Substitutions in an antibody Fv against a bacterial molybdopterin synthase sulfur carrier subunit

A phenylalanine on a β-strand is the most distinctive residue of this site on the bacterial molybdopterin synthase sulfur carrier subunit. Around it lie arginines, a glutamate-rich loop and the glycine-ended tail. All structures and binding effects described here came from computational prediction, and none from experiment.

Target sequence: MHVTVRLFARLRELTGAAELTRELPDGATVGAAWESLARDFPSLTAYTASVSCAVNEEYSRPSHRLEDGDEIAFLPPVSGG

Starting Fv: VH: QVQLVQSGAEVKKPGSSVKVSCKASGGRFRSYLISWVRQAPGQGLEWMGWIVARFGKTNYAQKFQGRVIITADESSNTAYMELNSLKSEDTAVYYCAKYWVVRGGGGILILIYDDLIWGQGTMVTVSS VL: DIVLTQTPLSLPVSLGDQASISCRSSQSLLDSDGNNNLHWYLQKPGQSPKLLIYKASNRASGVPDRFSGSGSGTDFTLKISRVEAEDLGVYFCSQIDEDLRQTFGAGTKLELK

Structure prediction before any mutation:
């Protein structure tokens, strides 16, 4: 399945991209999408415990299961950043 | 990158209305909160209100309640601010600004500040 | 409404100076998540405002590290470690509350002596 990943703030800087298309196995979770992204951009790994997620403009947990065409936003922490 | 392009300058008579447009380039317009802020010549910034494009939810500053109507049209990626019963003190530059917005638990709206973009501004002159 | 008071209203500087601008809020801007909902904008002559600092101390993308924000509760400060010509303009503090209602300070004009 294909999903769109939108990156903000420091995450956008670390990847050089505001938006990426990702191919994931069917049934992948938001957390799996993050891990796939962190493999391509290892500097993201430092944010794994603190990053917030939204799917289609709704705040979501890493365990949320994705569907084809979903948009995922990864949001770095606001304070302590 | 998203850009906000506003309609052109307007000259209005007292007692009339003005409707300023704010068109967002591309992206997911439904994800935006569009805020309207004005600035009278030589003065500071004054928040007027906002709309969440996805829901059509609005919130207006008390000073403008009853005179301002903010709307959004997802099909054209455009927000509008209409100010009626214009007075000379409404002479100002009118800005739109967008935030990316998500809905959290309990329906709470959360703004993303890093993606804040301002339109170029629209001068509205109210003169007799 | 939450009132924001900026001082000074005019700040004459020489290039290379450190500049410091204060914003005081009529009530605490610290929310239940531990965030201070105070933001800083720069408006250069003839331009739209631009976000510099959000939530007291977080630099917006592309903002040089000579800009720093600090403070908590009711008292906030924006500092510029070495003023450059491109930093001249009017600085506004702003707050956005839990209902997303916004107010602004009156502005501080940073200008050459």
């Amino acid at each position: 399945m294909h999903v769109t990943v939108r990156l903000f703030a420091r995450l956008r800087e670390l990847t050089g991209a505001a938006e990426l298309t990702r191919e994931l196995p069917d049934g992948a979770t938001v957390g799996a999408a993050w891990e796939s992204l962190a493999r391509d951009f290892p500097s993201l790994t430092a944010y794994t415990a603190s990053v917030s997620c939204a799917v289609n403009e709704e705040y979501s947990r890493p365990s949320h299961r994705l569907e084809d065409g979903d948009e995922i936003a990864f949001l770095p922490p606001v304070s302590g950043g | 990158q998203v850009q906000l392009v506003q309609s052109g300058a307007e000259v209005k008579k007292p007692g009339s209305s003005v409707k300023v447009s704010c068109k967002a380039s591309g992206g997911r317009f439904r994800s935006y909160l569009i805020s309207w802020v004005r600035q009278a010549p030589g003065q500071g910034l004054e928040w007027m209100g906002w709309i969440v494009a996805r829901f059509g939810k609005t919130n207006y500053a008390q000073k403008f309640q009853g005179r301002v109507i903010i709307t959004a049209d997802e099909s054209s990626n455009t927000a509008y601010m209409e100010l009626n019963s214009l007075k000379s003190e409404d002479t100002a530059v009118y800005y739109c600004a967008k935030y990316w917005v998500v809905r959290g638990g309990g329906g709470i709206l959360i703004l993303i500040y890093d993606d804040l973009i301002w339109g170029q501004g629209t001068m509205v002159t109210v003169s007799s | 409404d939450i009132v924001l008071t900026q001082t000074p209203l005019s700040l004459p500087v020489s290039l290379g100076d450190q500049a410091s601008i204060s914003c005081r809020s009529s009530q605490s801007l610290l929310d239940s998540d531990g965030n201070n909902n105070l933001h800083w904008y720069l408006q250069k002559p003839g331009q739209s405002p631009k976000l510099l600092i959000y939530k007291a101390s977080n630099r917006a993308s592309g903002v040089p590290d000579r800009f720093s924000g600090s403070g908590s509760g009711t008292d906030f400060t924006l500092k510029i470690s070495r003023v450059e010509a491109e930093d001249l303009g009017v600085y506004f503090c702003s707050q956005i509350d839990e209902d997303l209602r916004q107010t602004f300070g009156a502005g501080t004009k940073l200008e050459l002596k």

Binder residues are marked HC (heavy chain) or LC (light chain) and numbered sequentially along each chain, without an antibody numbering scheme; unmarked residues are the target's. Initially, HC CDR1 and CDR2 faced E57, E58 and E71, HC CDR3 reached from F8 to Y59, and the LC touched V78. Each round was built on and compared with the current lead, at first the starting design.

1. The first round combined HC D114Y, HC D115K and LC Y54E, and predicted affinity was much lower. No reliable binding mode emerged. HC D114 had hydrogen-bonded to the A9 backbone, HC D115 had paired with R12, and LC Y54 had rested on V78. Lysine facing arginine and glutamate facing valine were both plausible mismatches.

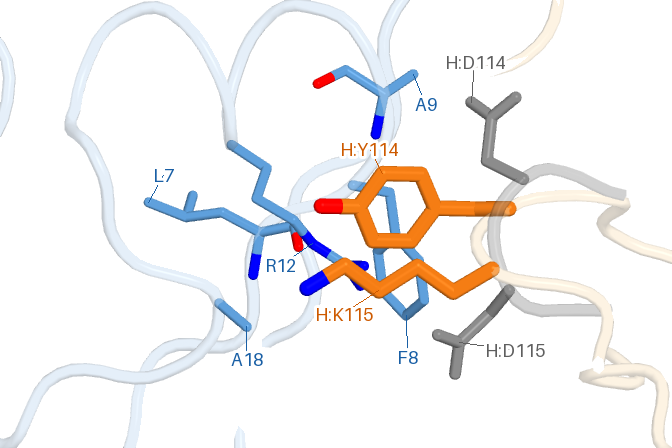
HC D114Y and HC D115K, laid onto the earlier pose near F8, A9 and R12, with old side chains gray, new ones orange and target residues blue. Dashes in these pictures mark polar contacts in a single prediction; the text counts only contacts that most of the models share.

2. HC R28E, HC S31A and LC N35R were predicted to destabilize the complex. HC R28 had formed salt bridges with E57 and E71, whereas glutamate placed a like charge beside E71. HC A31 still touched E57 but lacked serine's hydrogen bond. These losses probably outweighed the new packing of LC R35 on V78.

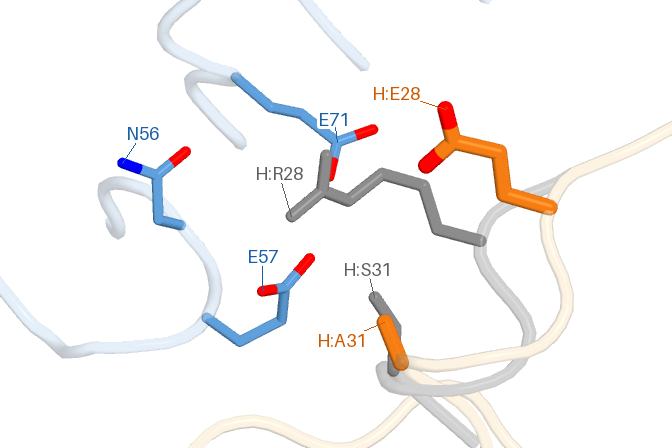
HC R28E and HC S31A with N56, E57 and E71.

3. With HC V102I, HC G105P and LC A60V, predicted affinity increased, and this variant became the current lead. Isoleucine kept valine's contacts with A54 and E57 and also reached Y59. Proline packed on Y59 where glycine had made no lasting contact, and may have stiffened CDR3. LC V60 stayed clear of the target.

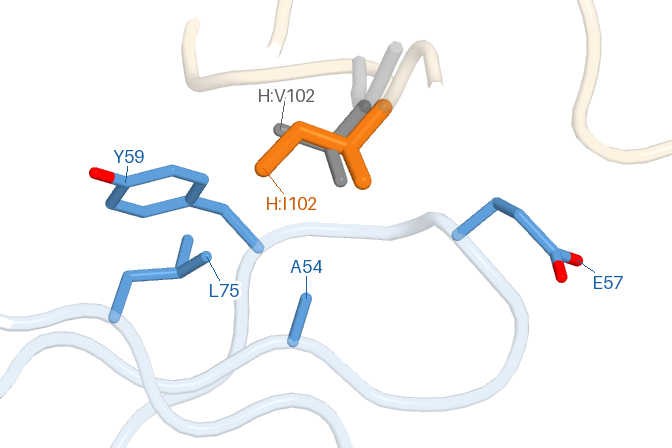
HC V102I with A54, E57, Y59 and L75.

4. HC R54S, HC W100I and HC R103Y were expected to hurt binding severely, and the model found no dependable placement. Both arginines had paired with E58, while the tryptophan had covered R6 and F8. Losing charge pairing and a broad aromatic surface together may have been too costly.

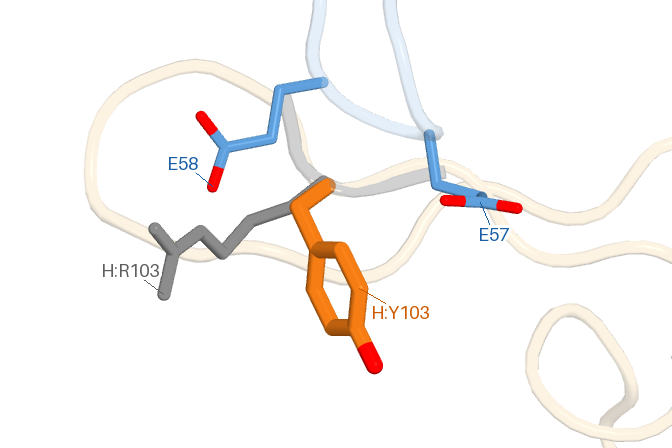
HC R103Y with E57 and E58.

5. Predicted affinity was higher after HC G56D, HC W100Y and LC E98S, and all three were carried forward. Tyrosine preserved the packing on R6 and F8, reached A73 and hydrogen-bonded to E71. An aromatic ring with a polar tip seemed suited to this mixed surface. The other substitutions made no steady target contact, though indirect effects could not be excluded.

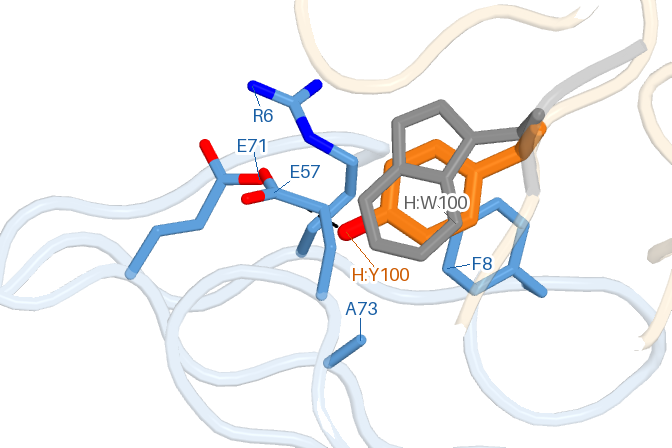
HC W100Y with R6, F8, E71 and A73.

6. The round comprising HC R54K, HC Y100W, HC I112D and LC N58Y gave far lower predicted affinity, with no trustworthy pose. HC I112 had lain against F8 and L75, a hydrophobic patch likely to disfavor aspartate. Also replaced were HC R54 at E57, the HC Y100 hydroxyl at E71, and LC N58, which had hydrogen-bonded to the S79 backbone.

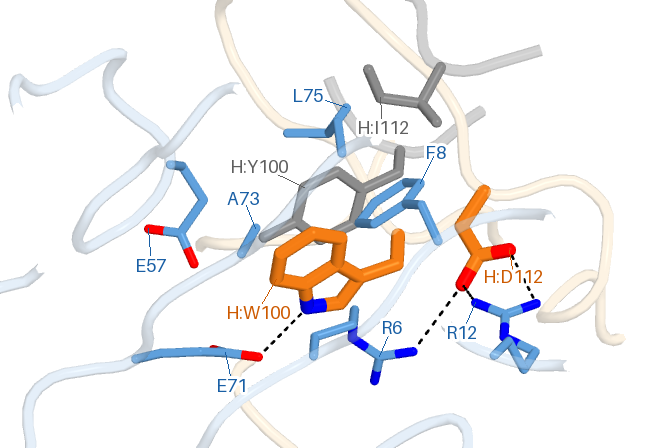
HC Y100W and HC I112D with R6, F8, E71 and L75.

7. Under HC R28E, HC R30K and HC R54K, predicted affinity decreased. HC E28 again brought negative charge close to E71, and HC K30 lost arginine's salt bridge to E57. HC K54 still paired with E57, its backbone hydrogen bond moving from E57 to N56. Poorer charge complementarity was the likely cause.

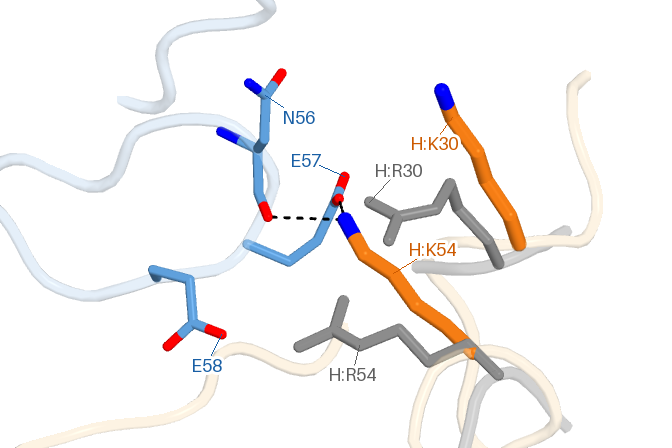
HC R54K and HC R30K with N56, E57 and E58.

8. HC V52S, HC Y99A, HC Y113I and LC Q102E were predicted to stabilize the complex, giving a new current lead. None of these positions held a steady target contact before or after. Elsewhere, HC F55 settled on E57 and HC R54 switched its backbone hydrogen bond to N56, while the HC R30–E57 salt bridge and HC Y100–E71 hydrogen bond disappeared. The contacts did not clearly explain the gain.

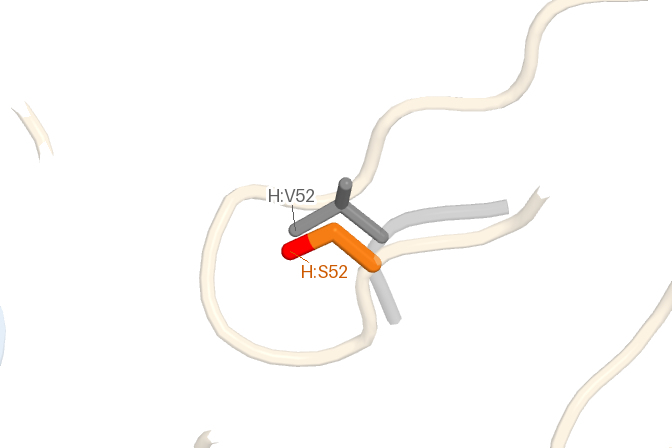
HC V52S, with no target residue near enough to draw.

9. Next came HC Y100F, HC I102V and HC P105G, for which predicted affinity was lower. Phenylalanine kept tyrosine's packing partners, and valine held A54 and E57 while adding Y59. Glycine gave up proline's contact with Y59, although HC I110 now touched that ring. Loss of the proline was a plausible but unisolated cause.

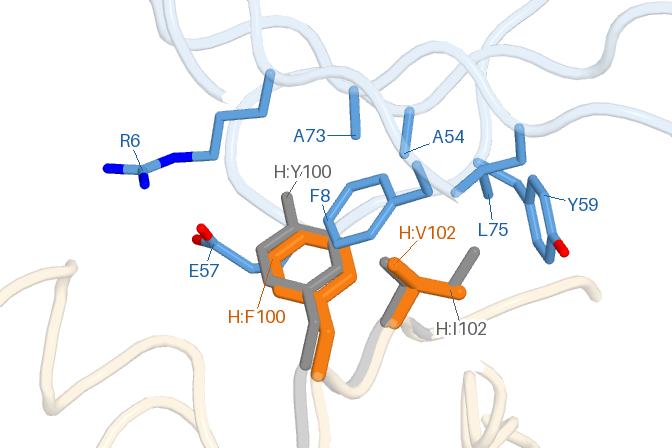
HC Y100F and HC I102V with F8, A54, E57 and Y59.

10. HC Y100F, HC I112D and LC S98E were predicted to destabilize the complex greatly. HC D112 left L75 and paired with R12, while HC D115 abandoned F8 and R12 for R6. HC F100 lost E57 and A73 but touched E71, and LC E98 remained away from the target. The new salt bridges apparently could not replace the hydrophobic packing.

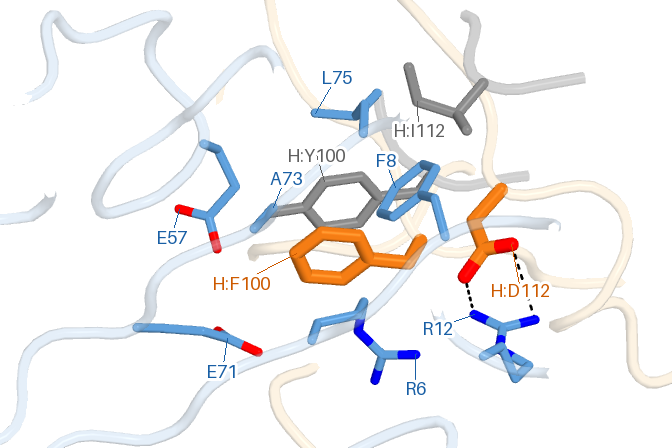
HC Y100F and HC I112D with F8, R12, A73 and L75.

11. HC I102L, HC R103Y and LC Y54F left predicted affinity essentially unchanged, and the current lead was retained. HC Y103 lost the salt bridge to E58 but kept its packing there and its main-chain hydrogen bonds with E57 and Y59, suggesting that the backbone mattered more than the charge. HC L102 lost A54, and LC F54 still covered V78.

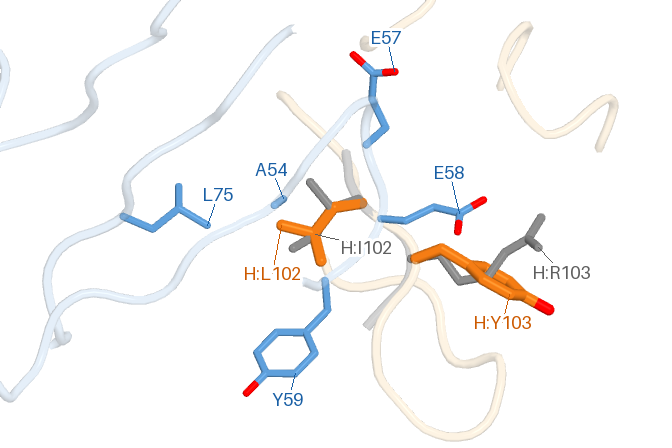
HC R103Y and HC I102L with A54, E57, E58 and Y59.

12. After HC Y100G, HC P105F and LC S57Y, predicted affinity decreased sharply. Glycine surrendered all of tyrosine's packing on R6, F8, E57 and A73, probably the main cost. HC F105 still met Y59 and LC Y57 reached G80 and G81, but HC D115 slipped off F8 and LC Y54 off V78.

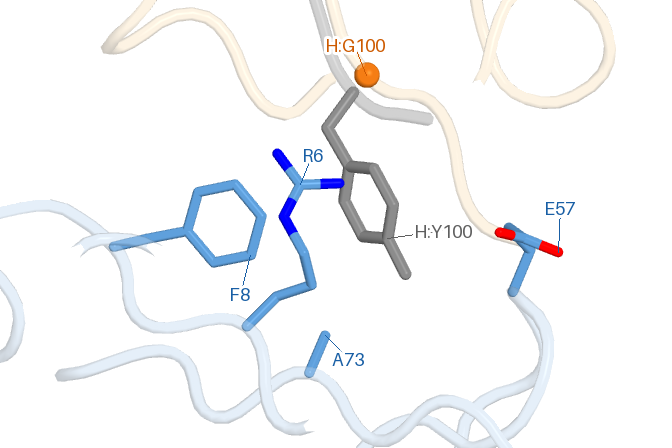
HC Y100G with R6, F8, E57 and A73.

13. The combination of HC S31A, HC F55Y and HC Y100K was expected to hurt considerably, and it yielded no credible pose. Alanine removed the hydroxyl bonded to E57, and tyrosine added one to the ring resting on that glutamate. Lysine replaced the aromatic cover of F8 with a positive charge near R6, probably a poor match.

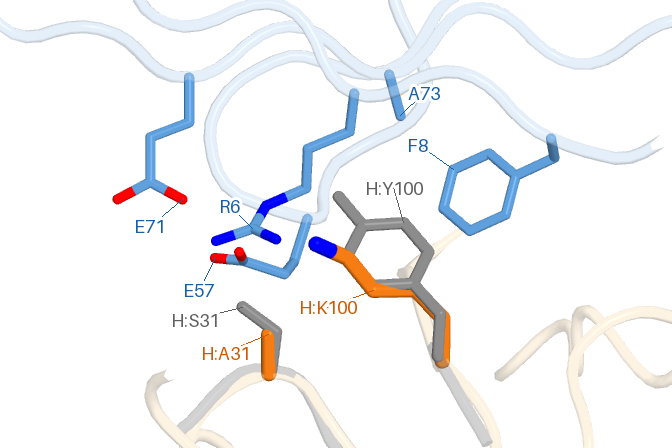
HC Y100K and HC S31A, laid onto the earlier pose near R6, F8 and E57.

14. For HC R54K, HC I112M, LC S57L and LC N58A, predicted affinity was lower. Methionine preserved the packing on F8 and L75, and leucine only grazed G80 and G81. The likelier costs were that HC K54 paired with E57 but no longer E58, and that LC A58 lost asparagine's hydrogen bonds to S79.

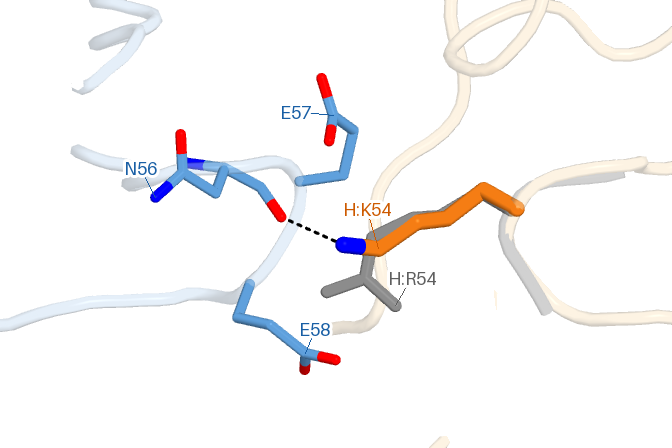
HC R54K with N56, E57 and E58.

15. HC G104N, LC Y54M and LC K55R were predicted to destabilize the complex. HC N104, like glycine, scarcely reached Y59, and LC R55 kept lysine's contact with V78. LC M54, however, lost V78, suggesting that a ring fitted better there. The HC S31–E57 and HC D114–A9 hydrogen bonds also vanished.

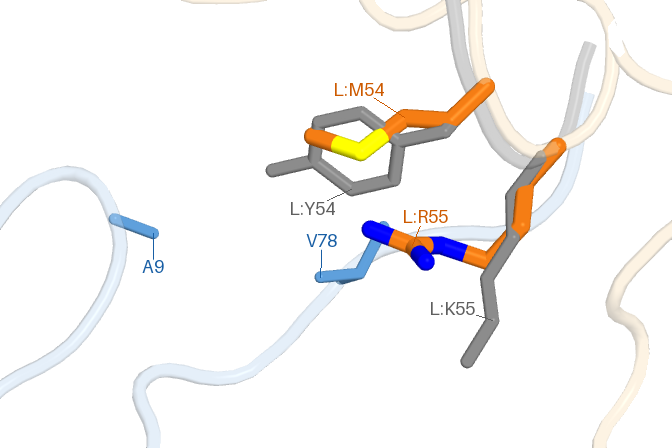
LC K55R and LC Y54M with A9 and V78.

The best design was that of round 8, carrying the substitutions of rounds 3, 5 and 8. Its predicted affinity was much higher than the starting design's, although its interface was modelled with only moderate confidence.

Final Fv: VH: QVQLVQSGAEVKKPGSSVKVSCKASGGRFRSYLISWVRQAPGQGLEWMGWISARFDKTNYAQKFQGRVIITADESSNTAYMELNSLKSEDTAVYYCAKAYVIRGPGGILILIIDDLIWGQGTMVTVSS VL: DIVLTQTPLSLPVSLGDQASISCRSSQSLLDSDGNNNLHWYLQKPGQSPKLLIYKASNRVSGVPDRFSGSGSGTDFTLKISRVEAEDLGVYFCSQIDSDLRETFGAGTKLELK

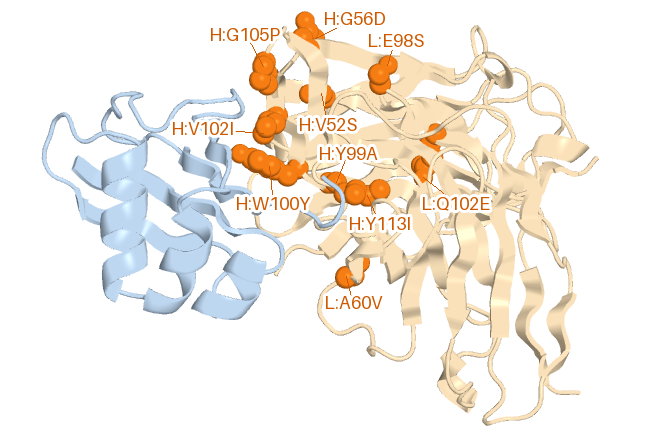
The final complex, with the target pale blue, the binder pale orange and side chains that differ from the start as orange spheres.

Because substitutions always came in groups, individual preferences remained inferences. Around F8, the predictions favored an aromatic residue at HC 100, preferably tyrosine, and a hydrophobic one at HC 112 against L75. They favored an aliphatic side chain at HC 102 and proline at HC 105 beside Y59, with the HC 103 backbone bonded to E57 and Y59. The acidic surface of E57, E58 and E71 was best matched by arginines at HC 28 and HC 54 and serine at HC 31. Aspartates at HC 114 and HC 115 suited the A9 backbone and R12, while the tail suited an aromatic residue at LC 54 on V78 and asparagine at LC 58 beside S79. The predictions argued against negative charge at HC 28 or HC 112, glycine or lysine at HC 100, and shortening HC R54 to lysine or serine.